# Reshaping a nanobody interface on ribosomal protein uL11

A histidine projecting from a helix marked the binding site on large ribosomal subunit protein uL11 of Sulfurimonas denitrificans. All three complementarity-determining regions (CDRs) of the starting 115-residue nanobody met this one residue. Every structure and effect on binding described here is a computed estimate, and none was measured.

Target sequence: MAKKIMGYIKLQIEAGKATPAPPVGPALGQRGVNIMEFTKAFNEKTKDKMGFKVPVVITVFTDKSFTFVVKQPPASALLMHAAGLKGGSSNPLKNKVAKLTQAQLMEIVNRKIEDLNTDDKEAAAKTIAGSARSIGIEIVD

Starting nanobody: QLQLVESGGGLVQAGGSMRLSCAASRNVDYYTVGWHRQAPGKQRELVAKIFLGIPIYADSVKGRFTISRDNTKNTVYLQMNSLKVEDTAVYYCAALGAKEDEPYWGQGTQVTVSS

Backbone model:
Amino acid sequence: MAKKIMGYIKLQIEAGKATPAPPVGPALGQRGVNIMEFTKAFNEKTKDKMGFKVPVVITVFTDKSFTFVVKQPPASALLMHAAGLKGGSSNPLKNKVAKLTQAQLMEIVNRKIEDLNTDDKEAAAKTIAGSARSIGIEIVD
Amino acid sequence: QLQLVESGGGLVQAGGSMRLSCAASRNVDYYTVGWHRQAPGKQRELVAKIFLGIPIYADSVKGRFTISRDNTKNTVYLQMNSLKVEDTAVYYCAALGAKEDEPYWGQGTQVTVSS
């Protein structure tokens, strides 16, 4: 018997730290999804991403079962962490400008391209380099 | 619970090489994993750390030490070359999640460099 999709729930949740509290509990509860089952599965699946908020897309079926897909952390968050920036561009220190090499940028590009439905690394690299510059990270060679 | 187990320490002559390993009990792909060391009577200090293949080194070890990671084995390595007596310390593996205040620590492994 094929399951019919009732809908999707899109959330951003701190990896490893999903709880029944808002926004998770109300979002799932409105659809009749077992909140505790989701939080346990999500936290186990995202243990390796602790410290990042991750996008999740939850597919809800008419029998109230679900599946979910966890996306990679946002590129800006990965870039800030790699460059040693805390609190993003709002850091008040005069040393808020940081540097990454092109090779280091490509490490992040390779991780993010796993989320993308493309193999165009040059386009992805340009987009992520733009994100790096927008948060104060200089790309050096 | 994340557990870290260091190995590879021991006695080595000055000018020699040694490789330390840190095996993690689960996937730490998005953790910053690294090595700190503590010599007798001194504070623990950062040696090297790595996040997503991006290393950062203490100035005292640049050019001599190389940190790397094998995600298929959940293991981080510290290759130490051109060892000096002042590198003698207990070396600790640490893993820190982004925006967490406290790292997970291993038990430490002794590295002794004899002249």

Residues are numbered sequentially along each chain, not by an antibody scheme, and the histidine is target His81. Each round mutated the best design so far, called the reference.

## Round 1: K99N

Variant K99N was predicted to bind about as well as the reference. In CDR3, lysine had only grazed target Gly51, whereas asparagine hydrogen-bonded to its backbone. One salt bridge formed elsewhere and another was lost, so gains and losses may have cancelled. The mutation was not kept.

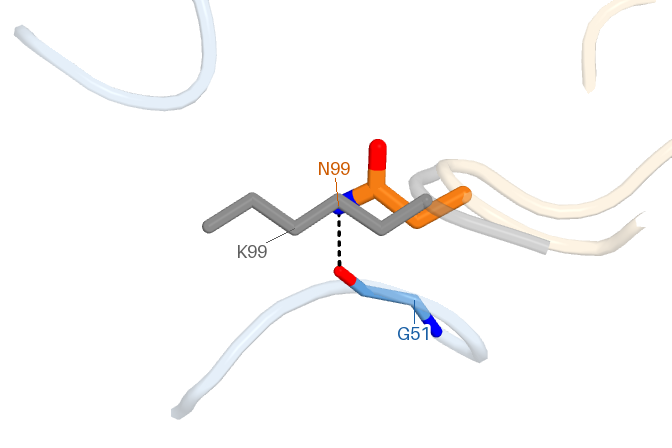
K99N beside target Gly51, with the old side chain gray, the new one orange and the target blue. Throughout, dashed lines are the polar contacts of just the one model drawn; the discussion ignores those that don't recur across predictions.

## Round 2: L52H

Judged against the reference, L52H greatly diminished predicted binding. The CDR2 leucine had rested against target Leu78, but with histidine the binder could not be placed reliably. A polar ring may have suited that hydrophobic contact poorly, and leucine stayed.

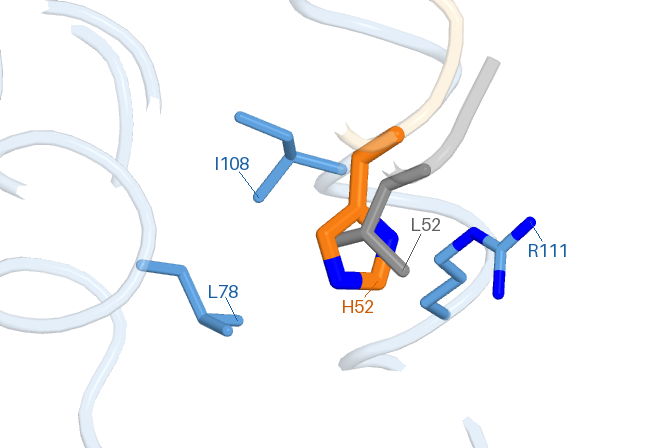
L52H with target Leu78, Ile108 and Arg111.

## Round 3: A98M

With A98M, the modelled hold on the target was essentially unchanged. The CDR3 alanine had made a backbone hydrogen bond with target Met50 and touched Gly51, Phe52 and His81. Methionine kept the last two contacts and reached target Pro73, Ala77 and Leu78. However, the binder shifted and gave up CDR1 contacts with target Lys47 and Asp48. Alanine was retained.

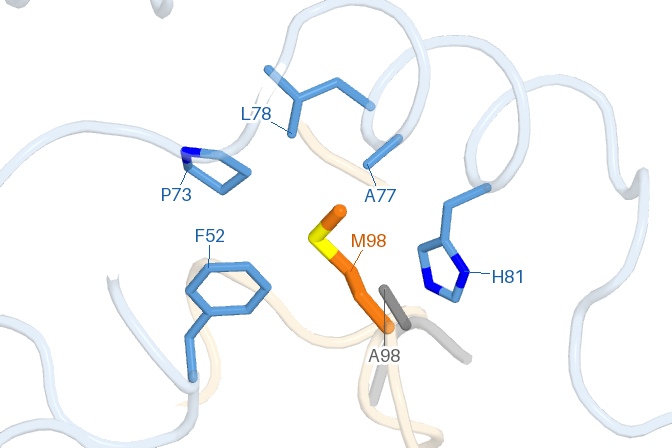
A98M among target Phe52, Pro73, Ala77, Leu78 and His81, with the old binder laid onto the new pose.

## Round 4: P55Y

The predicted affinity of P55Y roughly matched that of the reference. Proline in CDR2 had scarcely reached target Gln104, while tyrosine gained a backbone hydrogen bond to it. Added contacts with target His81 came alongside losses at Lys47 and Asp48, and the reference stood.

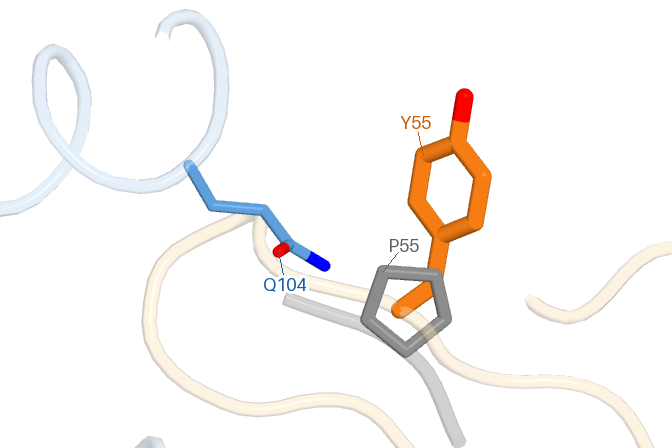
P55Y next to target Gln104.

## Round 5: Y30L, Y31D and A98F

The computed interface with Y30L, Y31D and A98F was likely on a par with the reference. In CDR1, Leu30 kept contacts with target Lys49, Phe52 and Pro73 but lacked tyrosine's hydrogen bond to Gln72. Binder Asp31 lost the packing against target Asp48 and Met50, while binder Phe98 reached target Ala77 and Met80 in a shifted pose. The individual effects could not be separated, and none of the mutations was kept.

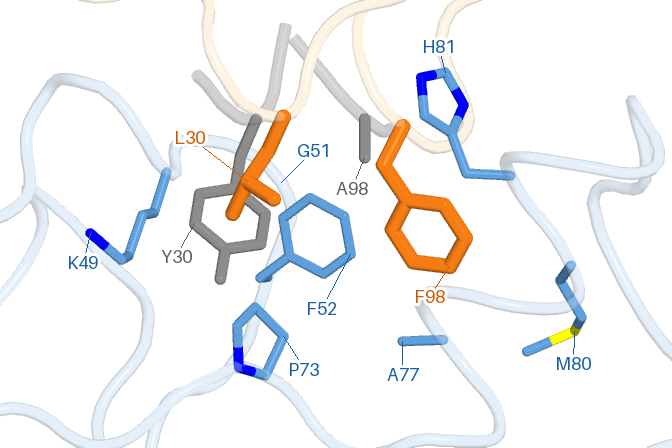
Y30L and A98F near target Lys49, Phe52, Pro73, Ala77, Met80 and His81.

## Round 6: I54Y

I54Y was a large predicted improvement and became the reference. The CDR2 isoleucine had lain against target Gln104, Glu107 and Ile108, whereas tyrosine lay against Ala103 and Gln104. Binder Leu52 took over target Glu107 and Ile108, and binder Thr32 gained a backbone hydrogen bond to target His81. A more polar side chain may have suited this partly polar helix, although the rearranged neighbours could also have contributed.

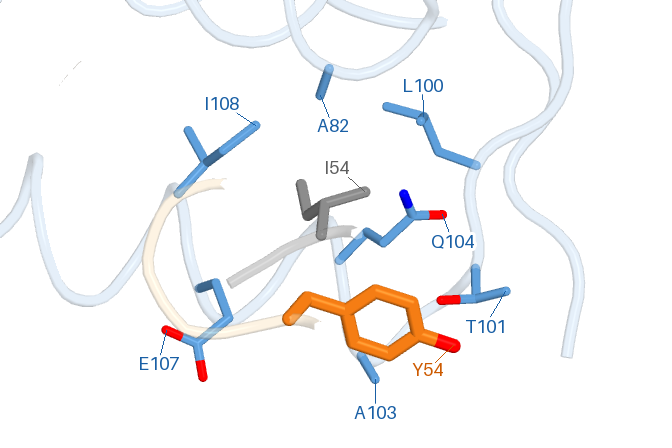
I54Y against target Ala103, Gln104, Glu107 and Ile108.

## Round 7: D29E

Variant D29E behaved in the prediction much like the reference and was set aside. The CDR1 aspartate had sat near the similarly negative target Asp48, while the longer glutamate formed a salt bridge with target Arg111. Binder Tyr30 lost its packing against that arginine, perhaps offsetting the gain.

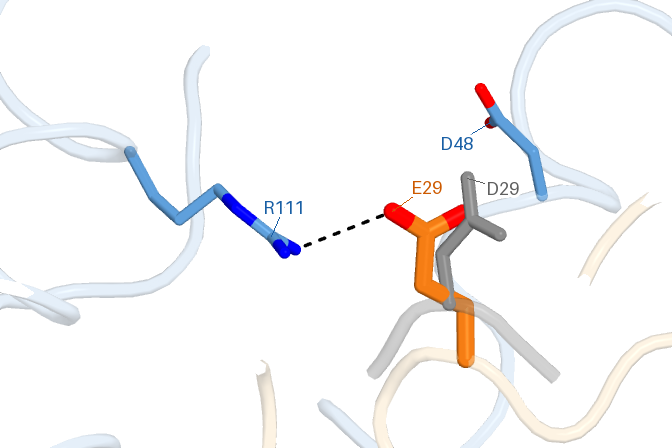
D29E with target Asp48 and Arg111.

## Round 8: L52W

Relative to the reference, L52W slightly diminished predicted binding and was dropped. Tryptophan retained leucine's contacts with target Glu107 and Ile108 and added Leu78 and Arg111. Yet binder Thr32 and Leu96 lost backbone hydrogen bonds to target His81, suggesting that the bulky ring was accommodated at a cost elsewhere.

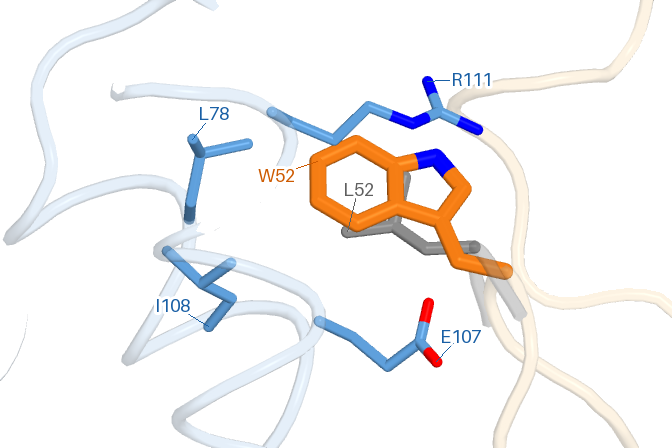
L52W among target Leu78, Glu107, Ile108 and Arg111.

## Round 9: F51Y

With F51Y, the modelled hold loosened slightly. The CDR2 ring still met target His81 and Ala82, and tyrosine added a hydrogen bond to the backbone of target Leu78. That apparently did not repay losses elsewhere, including the backbone bond from binder Thr32 to target His81. Phenylalanine remained.

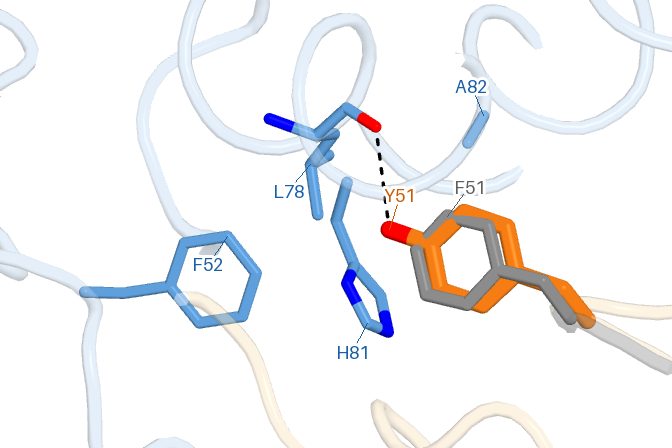
F51Y beside target Phe52, Leu78, His81 and Ala82.

## Round 10: Y54T

Predicted affinity rose slightly with Y54T, which became the reference. Threonine touched target Ala103 and Gln104 just as tyrosine had, so the large ring appeared dispensable. The contacts did not explain the small gain.

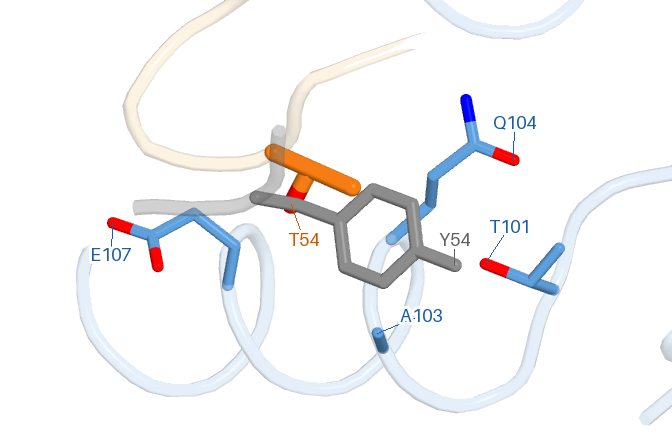
Y54T with target Thr101, Ala103, Gln104 and Glu107.

## Round 11: L52H

The computed interface for L52H, now alongside binder Thr54, was likely worse than that of the reference. Histidine preserved leucine's contacts with target Glu107 and Arg111 and even hydrogen-bonded to the arginine. One possible explanation is that stripping water from the polar ring cost more than this bond returned. Leucine was again retained.

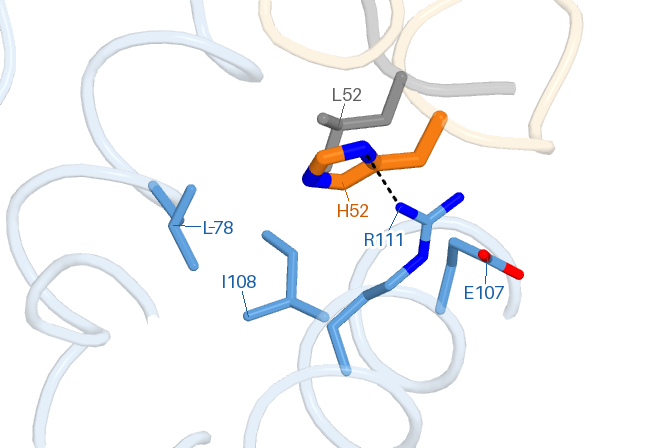
L52H near target Leu78, Glu107, Ile108 and Arg111.

## Round 12: A98T

A98T was a large predicted regression and was discarded. Like alanine, threonine touched target Phe52 and His81, but the backbone-to-backbone bond with target Gly51 gave way to a side-chain bond. Binder Glu100 also lost a backbone bond to target Lys86. Since larger residues had been tolerated in the starting design, branching or polarity close to the backbone seemed a likelier cause than size.

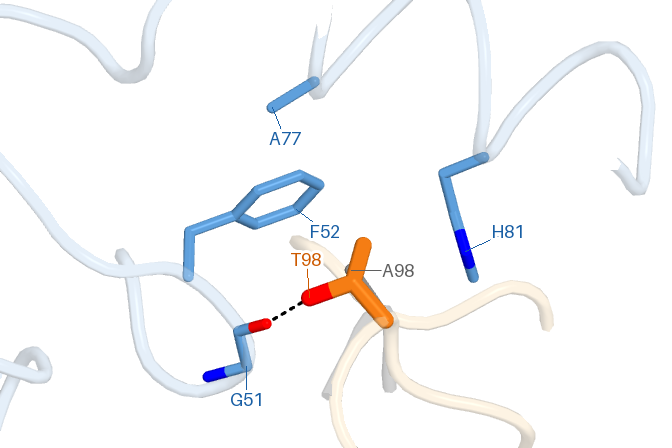
A98T among target Gly51, Phe52, Ala77 and His81.

## Round 13: L52F, T54I and L96G

The variant carrying L52F, T54I and L96G was predicted to be a weaker binder and was not adopted. In a shifted pose, the new phenylalanine met target Leu78, Ile108 and Arg111, and the isoleucine met target Ala82, Leu100 and Gln104. In CDR3, glycine lost both the packing and the backbone bond that Leu96 had made with target His81. No single mutation could be blamed.

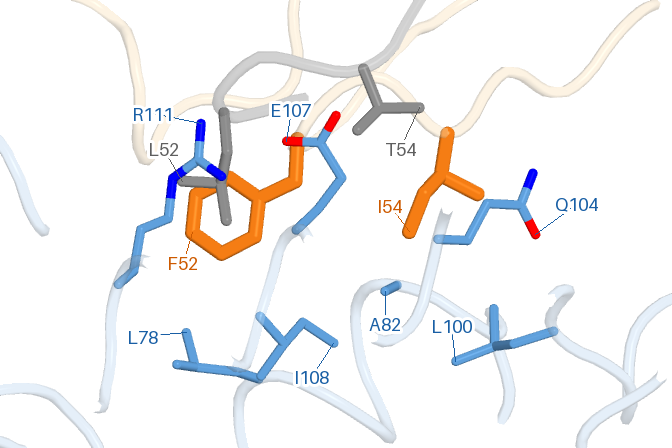
L52F and T54I with target Leu78, Ala82, Leu100, Gln104, Ile108 and Arg111.

## Round 14: D29E, G53S and K99V

Judged against the reference, D29E, G53S and K99V together improved predicted binding, and all were kept. Each replaced a residue that had only brushed the target. Binder Glu29 formed a salt bridge with target Arg111, despite lying near Asp48. In CDR2, Ser53 hydrogen-bonded to target Glu107 through backbone and side chain. Binder Val99 settled against target Glu14, Gly51 and Phe52, pairing its backbone with that of Gly51. D29E alone had been neutral on an earlier reference, but the gain here could be credited only to the combination.

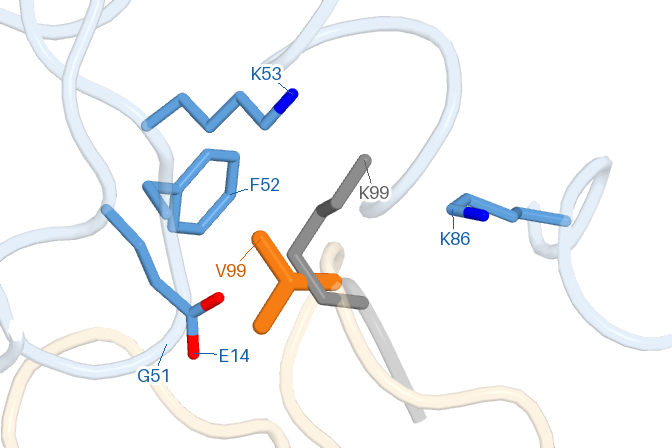
K99V beside target Glu14, Gly51, Phe52, Lys53 and Lys86.

## The resulting design and the preferences of the site

The best design carried D29E, G53S, I54T and K99V. Its interface was modelled with confidence, and its predicted binding was far better than that of the starting nanobody.

Final nanobody: QLQLVESGGGLVQAGGSMRLSCAASRNVEYYTVGWHRQAPGKQRELVAKIFLSTPIYADSVKGRFTISRDNTKNTVYLQMNSLKVEDTAVYYCAALGAVEDEPYWGQGTQVTVSS

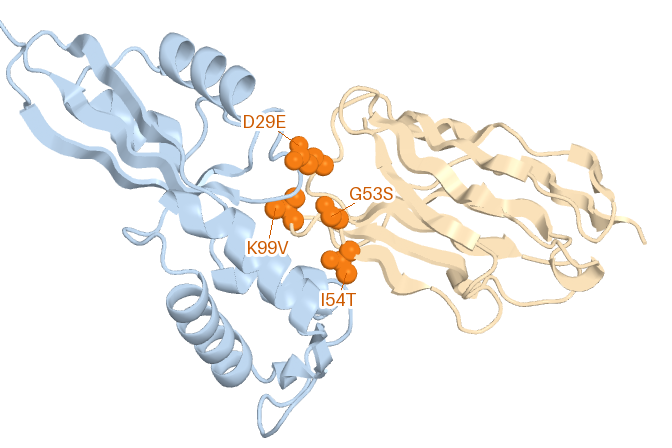
The whole final complex, with the target pale blue, the binder pale orange and side chains that differ from the start as orange spheres.

The predictions favored a binder that surrounded target His81 with Thr32, Phe51, Leu96 and Ala98, while its Tyr30 covered target Phe52, Pro73 and Leu78. Against the target helix running through Gln104 and Arg111, they favored leucine at binder position 52 and a hydroxyl-bearing residue at 54, with threonine slightly ahead of tyrosine. A long acidic side chain at 29, a small hydrogen-bond donor at 53 and a compact hydrophobic residue at 99 were favored as a set.

The predictions weighed most heavily against histidine at binder position 52 and threonine at 98, and mildly against tryptophan at 52 and tyrosine at 51. Extra bulk or an extra hydrogen bond did not by itself strengthen predicted binding, particularly where backbone bonds to target His81 or Gly51 were given up.